Interviewer: The target is sporulation protein YqfC from Laceyella: MRKWASDFFDLPADVTQELPRVEMLGSSQCLVENIRDVERFEPQQLTLKLTQGRLSIRGQSLNIKTITPGMILIEGQIHSLSYEE

The starting antibody Fv, numbered sequentially along each chain, is: VH: DVQLQESGPSLVKPSQTLSLTCSVTGDLASVDRVSWIRKFPGNRLEYMGYVSKSGETYYNPSLKSRISITRDTSKNQYYLDLNSVTTEDTATYYCANGGLSYWGQGTLVTVSA VL: DIVLTQSPATLSVTPGNSVSLSCRASQSIDAFLHWYQQKSHESPRLLIKAASLRASGIPSRFSGSGSGTDFTLSINSVETEDFGMYFCQQSYQLPYTFGGGTKLEIK

Modelled complex:
């Protein structure tokens, strides 16, 4: 789990601070960085506000494993990710 | 910034239909659904239901089939209808976005003969 | 429905002191628990979302913790503007439900 978070920490700040970064571990875990806010919190859907637009993560039994300023690690059965306005 | 504002009558007679309007202005993209919540005397809050922009609805089973939530997307208005009211429906009614992060100011509706 | 039980019902505190408010869920709701403040004649104001994430514009003296069934809202060094009602709310399943509230009042 923390291996790719450690690798992510080594990225230059200007590469990761403006653009959202989404990393999937299969369909069971999703790390999203450079989020501005979390607008919807439900086990079937999380909606993350980005610099522009939103990222909706839909699935079943979604759970927030870790949340820090600007970063969220989601686990569960992830069915879809969609960018929205 | 998004603003929600409730409007409608403040007094309704028993057995009538309580009808309220929620007007939404500002950042409409931040409002995926409009929810209705009411607060009874004594500070008990009850989630009533929602309607989404696409017309999907949810109604709290506690309201049985008395509730209807609709919208007119061309006017950015959302409507609450609660049928067959009794004095137990006296409450302050709020509209809010789906995540309940933006709330209207609330409107007190009294049901009295 | 998921029942949220808040305690204490009333909490009297001298400004400058710190307090903790409790919310207990009747079943696990993971981190899908949110905290609101409501002052007299105002609408609810979101303080904490997802158990621990402060909403935009909320002072750092407010913090939340917990997961599963037991949740805490903490207010470090209470200010006079903090007095009012506090509610927890769950978004784990529909219908969403609210706790009965804790009144924070001046001692």
């Amino acid at each position: 789990m923390r291996k790719w978070a450690s690798d992510f920490f080594d990225l230059p700040a200007d590469v990761t601070q403006e653009l959202p970064r989404v990393e999937m571990l299969g369909s069971s875990q999703c790390l999203v960085e450079n989020i501005r806010d979390v607008e919807r919190f439900e086990p079937q859907q999380l909606t993350l506000k980005l610099t522009q637009g939103r990222l909706s993560i839909r699935g079943q039994s979604l759970n927030i494993k870790t949340i820090t300023p600007g970063m969220i690690l989601i686990e569960g059965q992830i069915h879809s990710l969609s960018y929205e306005e | 910034d998004v603003q929600l504002q409730e409007s409608g009558p403040s007094l309704v007679k028993p057995s009538q239909t309580l009808s309220l309007t929620c007007s939404v202005t500002g950042d409409l993209a931040s409002v995926d659904r409009v929810s209705w919540i009411r607060k009874f005397p004594g500070n008990r809050l009850e989630y009533m239901g929602y309607v989404s922009k696409s017309g999907e609805t949810y109604y709290n089973p506690s309201l049985k089939s008395r509730i209807s939530i609709t919208r007119d997307t061309s006017k950015n208005q959302y409507y609450l209808d609660l049928n067959s009211v009794t004095t137990e429906d006296t409450a302050t009614y709020y509209c809010a976005n789906g995540g309940l992060s933006y709330w209207g100011q609330g409107t007190l509706v009294t049901v009295s003969a | 429905d998921i029942v949220l039980t808040q305690s204490p019902a009333t909490l009297s505190v001298t400004p400058g002191n710190s307090v903790s408010l409790s919310c207990r869920a009747s079943q696990s709701i993971d981190a899908f628990l949110h905290w609101y403040q409501q002052k007299s004649h105002e609408s609810p104001r979101l303080l904490i979302k997802a158990a621990s994430l402060r909403a935009s514009g909320i002072p750092s003296r407010f913090s939340g913790s917990g997961s599963g069934t037991d949740f805490t809202l903490s207010i470090n060094s209470v200010e006079t503007e903090d007095f009012g009602m506090y509610f927890c709310q769950q978004s784990y399943q529909l219908p969403y439900t609210f706790g009965g509230g804790t009144k924070l009042e001046i001692k």

Designer: Every structure and every effect on binding here is a computed prediction rather than a measurement.

Interviewer: The first round changes VL serine 52 to aspartate and VL serine 91 to aspartate. Ser52 grazes target Ile67, and Ser91 hydrogen-bonds to the backbone of target Phe41. Harmful or helpful?

Designer: Very harmful, the prediction says, so we keep the starting design. No reliable pose emerges. A charge beside the target's Phe41 may be costly to bury, though either mutation could be responsible.

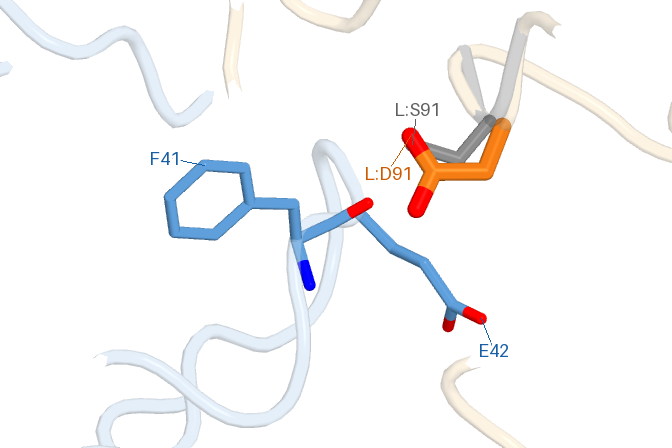
VL serine 91 to aspartate, overlaid on the earlier pose, with the old side chain gray, the new orange, and target Phe41 and Glu42 blue. Throughout, dashed lines are the polar contacts of just the one model drawn; the description keeps to bonds found in a majority of the models.

Interviewer: Next come VH aspartate 32 to asparagine and, in VL, phenylalanine 32 to tyrosine, leucine 53 to phenylalanine and serine 91 to tyrosine. Asp32 forms a salt bridge with target Arg40, Phe32 covers target Phe41 through Pro43, Leu62 and Asn63, and Leu53 meets target Ile67. Is affinity likely to rise or fall?

Designer: It is predicted to fall sharply, with no settled pose. Losing a salt bridge while crowding the interface could explain that.

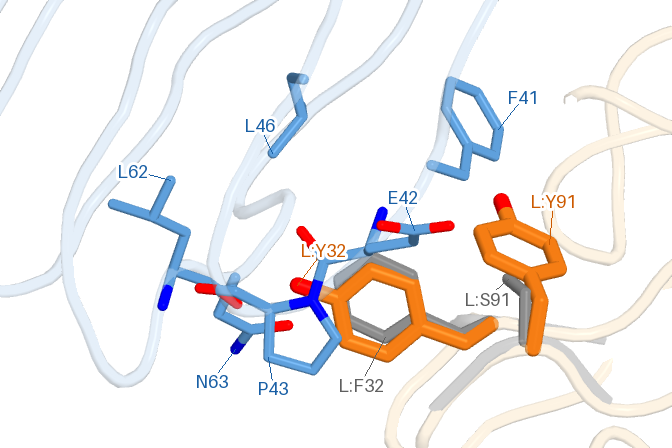
VL phenylalanine 32 to tyrosine and serine 91 to tyrosine, overlaid on the earlier pose near target Phe41, Pro43 and Leu62.

Interviewer: VL Tyr92 rests against target Pro43, and VL Tyr96 hydrogen-bonds to target Glu42. Do tyrosine 92 to glycine and tyrosine 96 to valine make a better binder?

Designer: No, a much worse one is predicted. Its placement is uncertain, but such small residues probably cannot reach either partner.

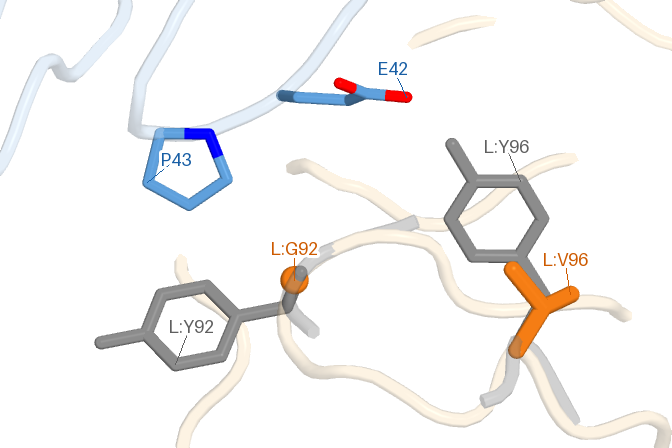
VL tyrosine 92 to glycine and tyrosine 96 to valine, overlaid on the earlier pose beside target Glu42 and Pro43.

Interviewer: Take VL leucine 53 to methionine and tyrosine 92 to glutamine, at the contacts with target Ile67 and Pro43. Tighter or looser than the working design?

Designer: Looser, as modelled. Without a dependable pose, I can only suspect the lost ring against Pro43.

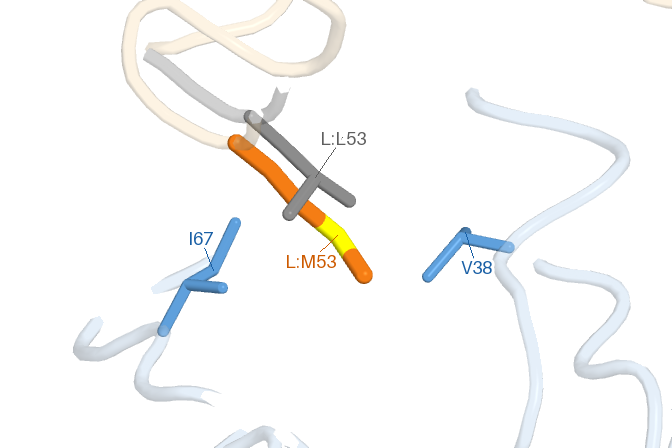
VL leucine 53 to methionine beside target Val38 and Ile67.

Interviewer: Now VH glutamate 56 to aspartate joins VL aspartate 30 to glycine, phenylalanine 32 to tyrosine and tyrosine 96 to serine. Glu56 has no stable partner, while the others touch target Asn63, the Phe41 patch and Glu42, respectively. Does this hurt or help?

Designer: It apparently hurts predicted binding badly, and no clear pose forms. Several contacts are disturbed together, so none takes the blame alone. The starting design stays.

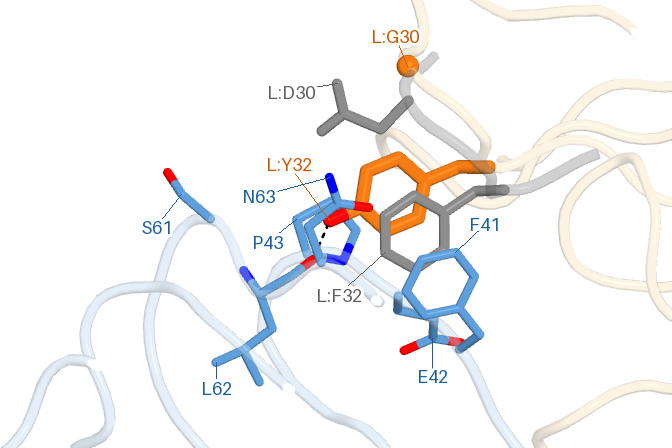
VL phenylalanine 32 to tyrosine and aspartate 30 to glycine near target Phe41, Pro43 and Asn63.

Interviewer: Assess VH glycine 98 to aspartate with VL serine 91 to asparagine. Gly98 makes no lasting contact, and Ser91 holds the target's Phe41 backbone. A gain or a loss?

Designer: A predicted gain in affinity, and this becomes the working design. Asp98 forms a salt bridge with target Arg40, while Asn91 keeps the backbone bond. VL Ala31 now meets Phe41 as VL His34 and Lys49 ease off it. The added charge pair plausibly helps, though neither mutation is isolated.

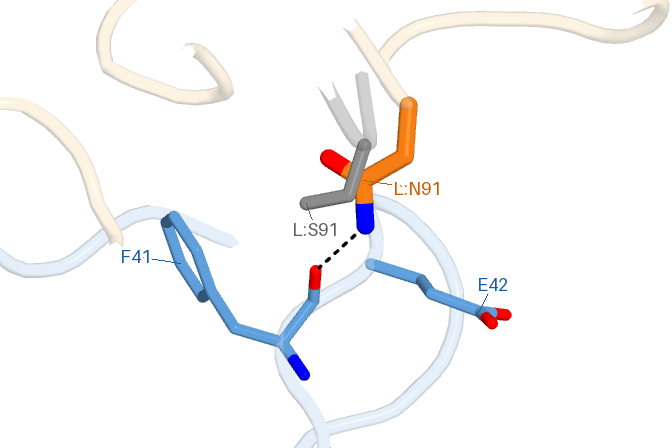
VL serine 91 to asparagine beside target Phe41 and Glu42.

Interviewer: VH Asp27 pairs with target Arg54. VH Arg33 pairs with target Glu42 but also lies against the like-charged target Arg40. Do aspartate 27 to glutamate and arginine 33 to phenylalanine improve the binder?

Designer: No, predicted binding is far worse, with no trustworthy pose. Phenylalanine cannot form the Glu42 salt bridge, which may matter more than relieving the repulsion.

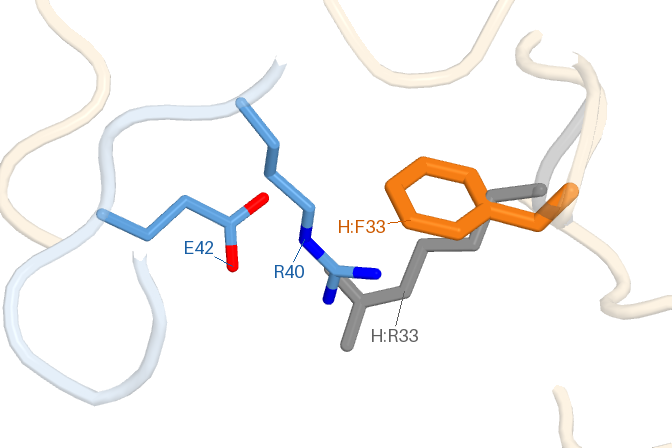
VH arginine 33 to phenylalanine, overlaid on the earlier pose by target Arg40 and Glu42.

Interviewer: What about VH arginine 33 to lysine and aspartate 98 to asparagine, at the salt bridges to target Glu42 and Arg40? Tighter or looser?

Designer: Looser, by prediction. Lys33 still pairs with Glu42 but no longer nestles against Arg40, Asn98 loses its partner, and VL Tyr96 loses its hydrogen bond. Even these conservative mutations seem to remove useful contacts.

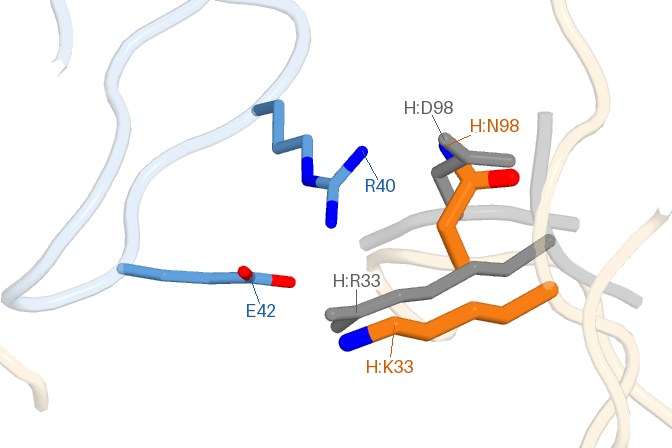
VH arginine 33 to lysine and aspartate 98 to asparagine by target Arg40 and Glu42.

Interviewer: This round combines VH glycine 99 to asparagine with VL phenylalanine 32 to tryptophan, alanine 50 to leucine and tyrosine 92 to asparagine. Gly99 has no regular contact, Phe32 and Ala50 both meet target Phe41, and Tyr92 now only brushes target Pro43. Harmful or helpful?

Designer: Helpful in the prediction, and all four carry forward. Asn99 lies against target Arg40 and Phe41, hydrogen-bonding to the latter's backbone. Trp32 reaches target Leu46 and bonds to the Leu62 backbone, while Leu50 spans target Val38, Phe41, Ile64 and Ile67. Fuller coverage of this hydrophobic patch probably outweighs losing the bond from VL Tyr96 to target Glu42.

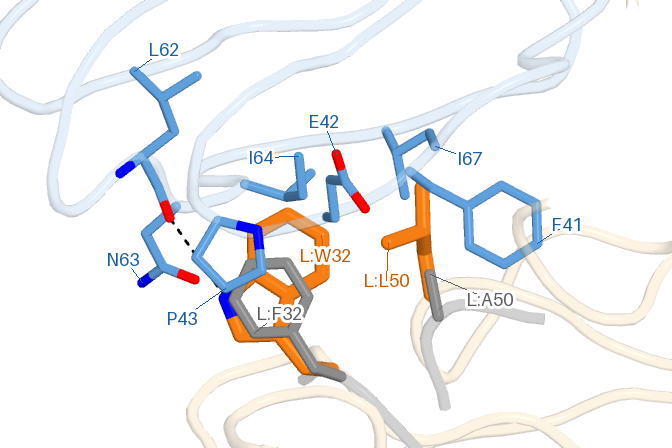
VL phenylalanine 32 to tryptophan and alanine 50 to leucine near target Phe41, Leu62, Ile64 and Ile67.

Interviewer: Consider VH serine 101 to aspartate with VL leucine 53 to methionine. Ser101 skims target Phe41, and Leu53 sits on target Val38 and Ile67. Is affinity gained or lost?

Designer: Gained, as computed, so both join the working design. Met53 extends its contacts to target Asp37, and the VL Ala31 backbone bonds to target Asn63. Asp101 has no stable partner. Flexible methionine may fit this edge well, but it also appeared in a losing pair, so context probably matters.

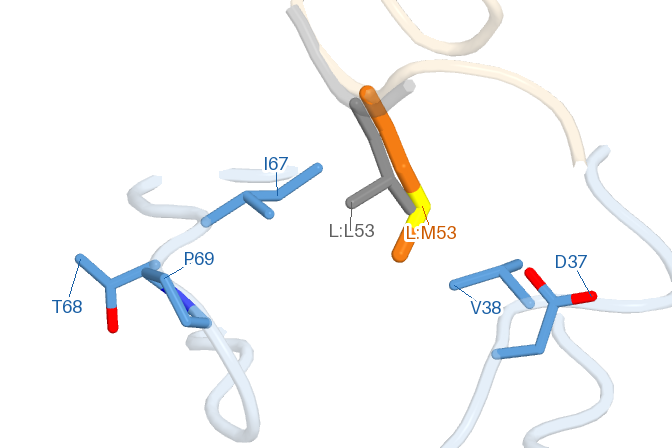
VL leucine 53 to methionine beside target Asp37, Val38 and Ile67.

Interviewer: Do VL serine 52 to leucine and asparagine 91 to histidine make a better binder? Ser52 hardly reaches target Ile67, and Asn91 bonds to the target's Phe41 backbone.

Designer: No, a far worse one in the model. Leu52 meets Ile67 and His91 leans on Phe41, but the backbone bond disappears, as does VL Ala31's bond to target Asn63. Extra packing seems a poor trade for them.

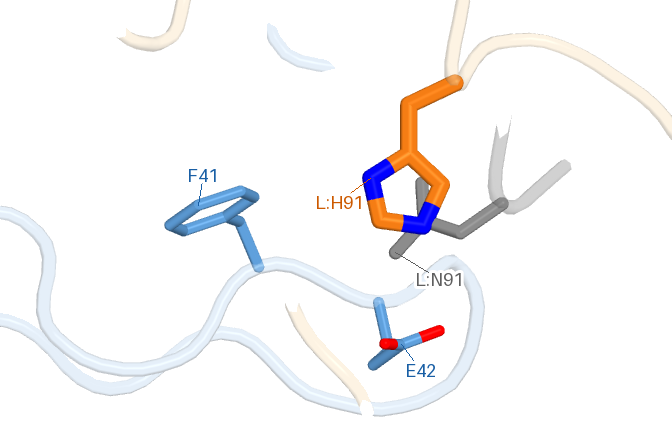
VL asparagine 91 to histidine beside target Phe41 and Glu42.

Interviewer: VL Lys49, in the framework, pairs with target Asp37, bonds to the Val38 backbone and touches Phe41. With VL lysine 49 to glutamate and asparagine 91 to phenylalanine, is binding tighter or looser?

Designer: Predicted to be much looser, with no convincing pose. Glutamate would face a like charge at Asp37, and a phenylalanine side chain cannot make Asn91's hydrogen bond.

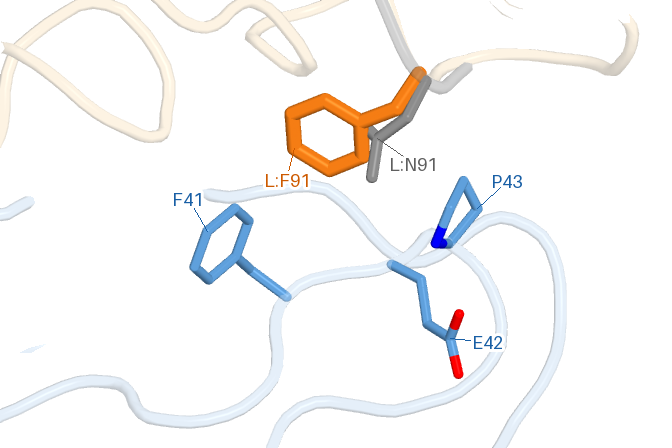
VL asparagine 91 to phenylalanine, overlaid on the earlier pose near target Phe41, Glu42 and Pro43.

Interviewer: Then VH arginine 33 to alanine and VL tryptophan 32 to tyrosine, changing the partners of target Glu42 and the Phe41 patch. Harmful or helpful?

Designer: Very harmful to predicted binding, it appears, and the pose is unresolved. Alanine cannot form the salt bridge, and tyrosine probably misses tryptophan's bond to the target's Leu62 backbone.

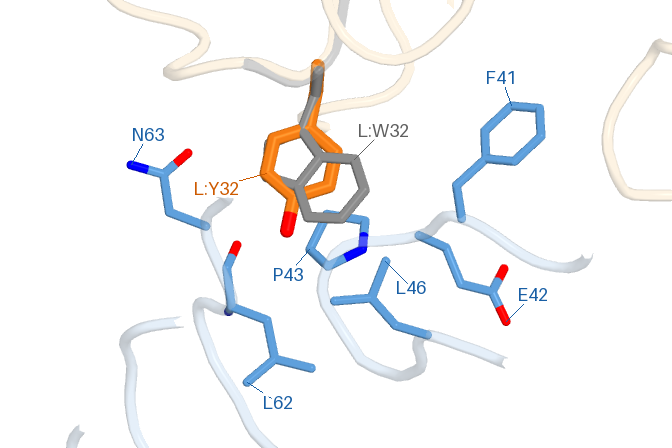
VL tryptophan 32 to tyrosine, overlaid on the earlier pose near target Phe41, Leu46 and Leu62.

Interviewer: Suppose VH arginine 33 to alanine comes instead with VL aspartate 30 to glutamate, where Asp30 touches target Asn63. Is that likely to gain or lose affinity?

Designer: A large loss is expected. Glu30 keeps the Asn63 contact, but target Glu42 loses its positive partner and sits near the negative VH Asp98. That suggests the missing arginine is the problem.

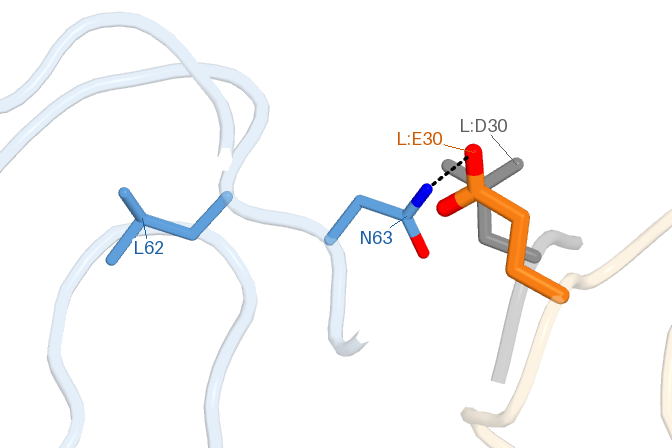
VL aspartate 30 to glutamate beside target Leu62 and Asn63.

Interviewer: At those same contacts, do VH arginine 33 to glutamate and VL aspartate 30 to glutamine give a better binder?

Designer: No, a much poorer one is predicted. Glu33 pairs with target Arg40, and Gln30 hydrogen-bonds to target Asn63. However, both Glu33 and VH Asp98 lie near target Glu42, and that cluster of negative charge probably outweighs the new bonds.

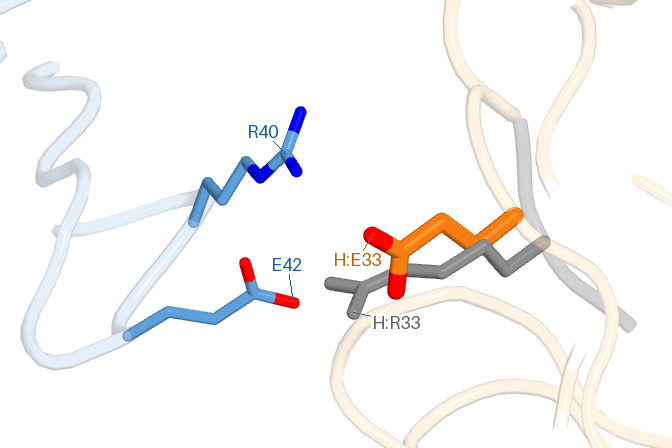
VH arginine 33 to glutamate by target Arg40 and Glu42.

Interviewer: Now VL aspartate 30 to threonine and alanine 31 to histidine. Both old residues contact target Asn63, and Ala31 also touches target Ile64. Tighter or looser than the working design?

Designer: Looser, as computed. Thr30 bonds to Asn63 and His31 to the Ile64 backbone, but position 31's bond to Asn63 goes, along with VL Trp32's packing against target Leu62. The bulkier neighbor may unsettle the tryptophan.

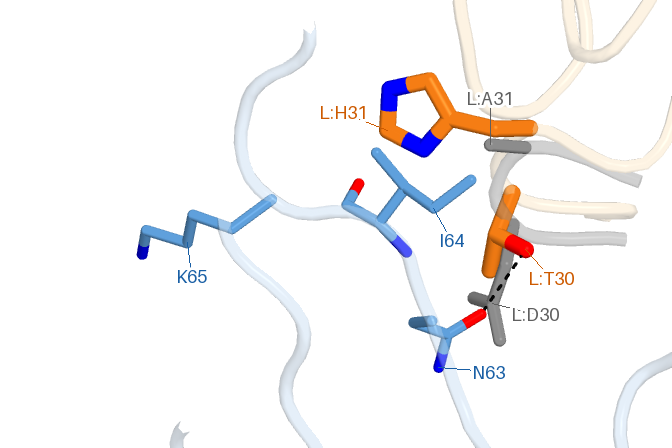
VL aspartate 30 to threonine and alanine 31 to histidine near target Asn63, Ile64 and Lys65.

Interviewer: Are VL aspartate 30 to glycine and tyrosine 96 to arginine harmful or helpful? Asp30 rests on target Asn63, and Tyr96 by now only grazes target Glu42.

Designer: Helpful, according to the prediction, and both are kept. Gly30 scarcely reaches Asn63 and Arg96 has no consistent partner, so the contacts don't explain the gain.

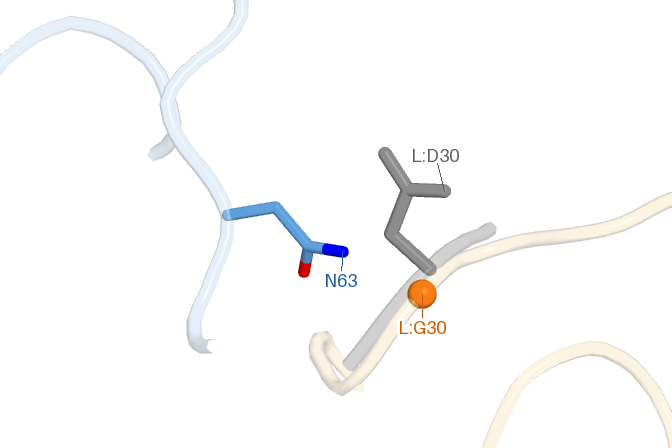
VL aspartate 30 to glycine beside target Asn63.

Interviewer: Which design comes out best overall?

Designer: That one, with a confidently modelled interface and far better predicted binding than the start. It carries VH Asp98, Asn99 and Asp101, and VL Gly30, Trp32, Leu50, Met53, Asn91, Asn92 and Arg96: VH: DVQLQESGPSLVKPSQTLSLTCSVTGDLASVDRVSWIRKFPGNRLEYMGYVSKSGETYYNPSLKSRISITRDTSKNQYYLDLNSVTTEDTATYYCANDNLDYWGQGTLVTVSA VL: DIVLTQSPATLSVTPGNSVSLSCRASQSIGAWLHWYQQKSHESPRLLIKLASMRASGIPSRFSGSGSGTDFTLSINSVETEDFGMYFCQQNNQLPRTFGGGTKLEIK

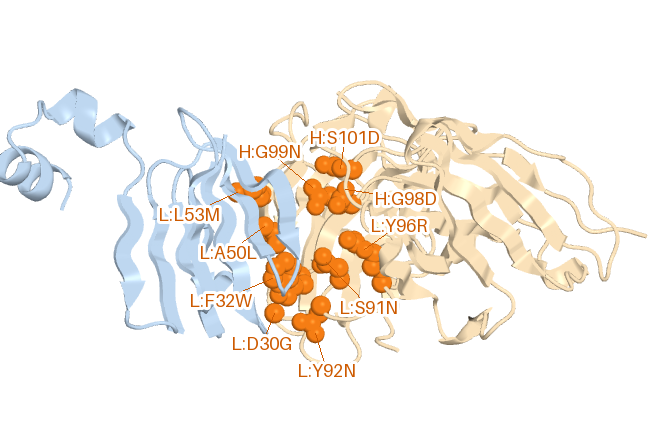
The final complex, with the target pale blue, the binder pale orange and the mutated side chains as orange spheres.

Interviewer: What does this target want from a binder?

Designer: The predictions favor hydrophobic coverage of target Phe41 and its neighbors, from tryptophan at VL 32, leucine at VL 50 and methionine at VL 53. They also favor hydrogen bonds to the target's backbone, supplied by that tryptophan and by asparagines at VL 91 and VH 99. Around this core they favor complementary charges: VL Lys49 for target Asp37, VH Asp32 for target Arg40, and VH Arg33 for target Glu42.

They disfavor designs that replace VH Arg33, reverse the charge at VL 49, put an acidic or aromatic residue at VL 91, or use tyrosine at VL 32 or histidine at VL 31. Since every round combines mutations, each single-position preference remains an inference.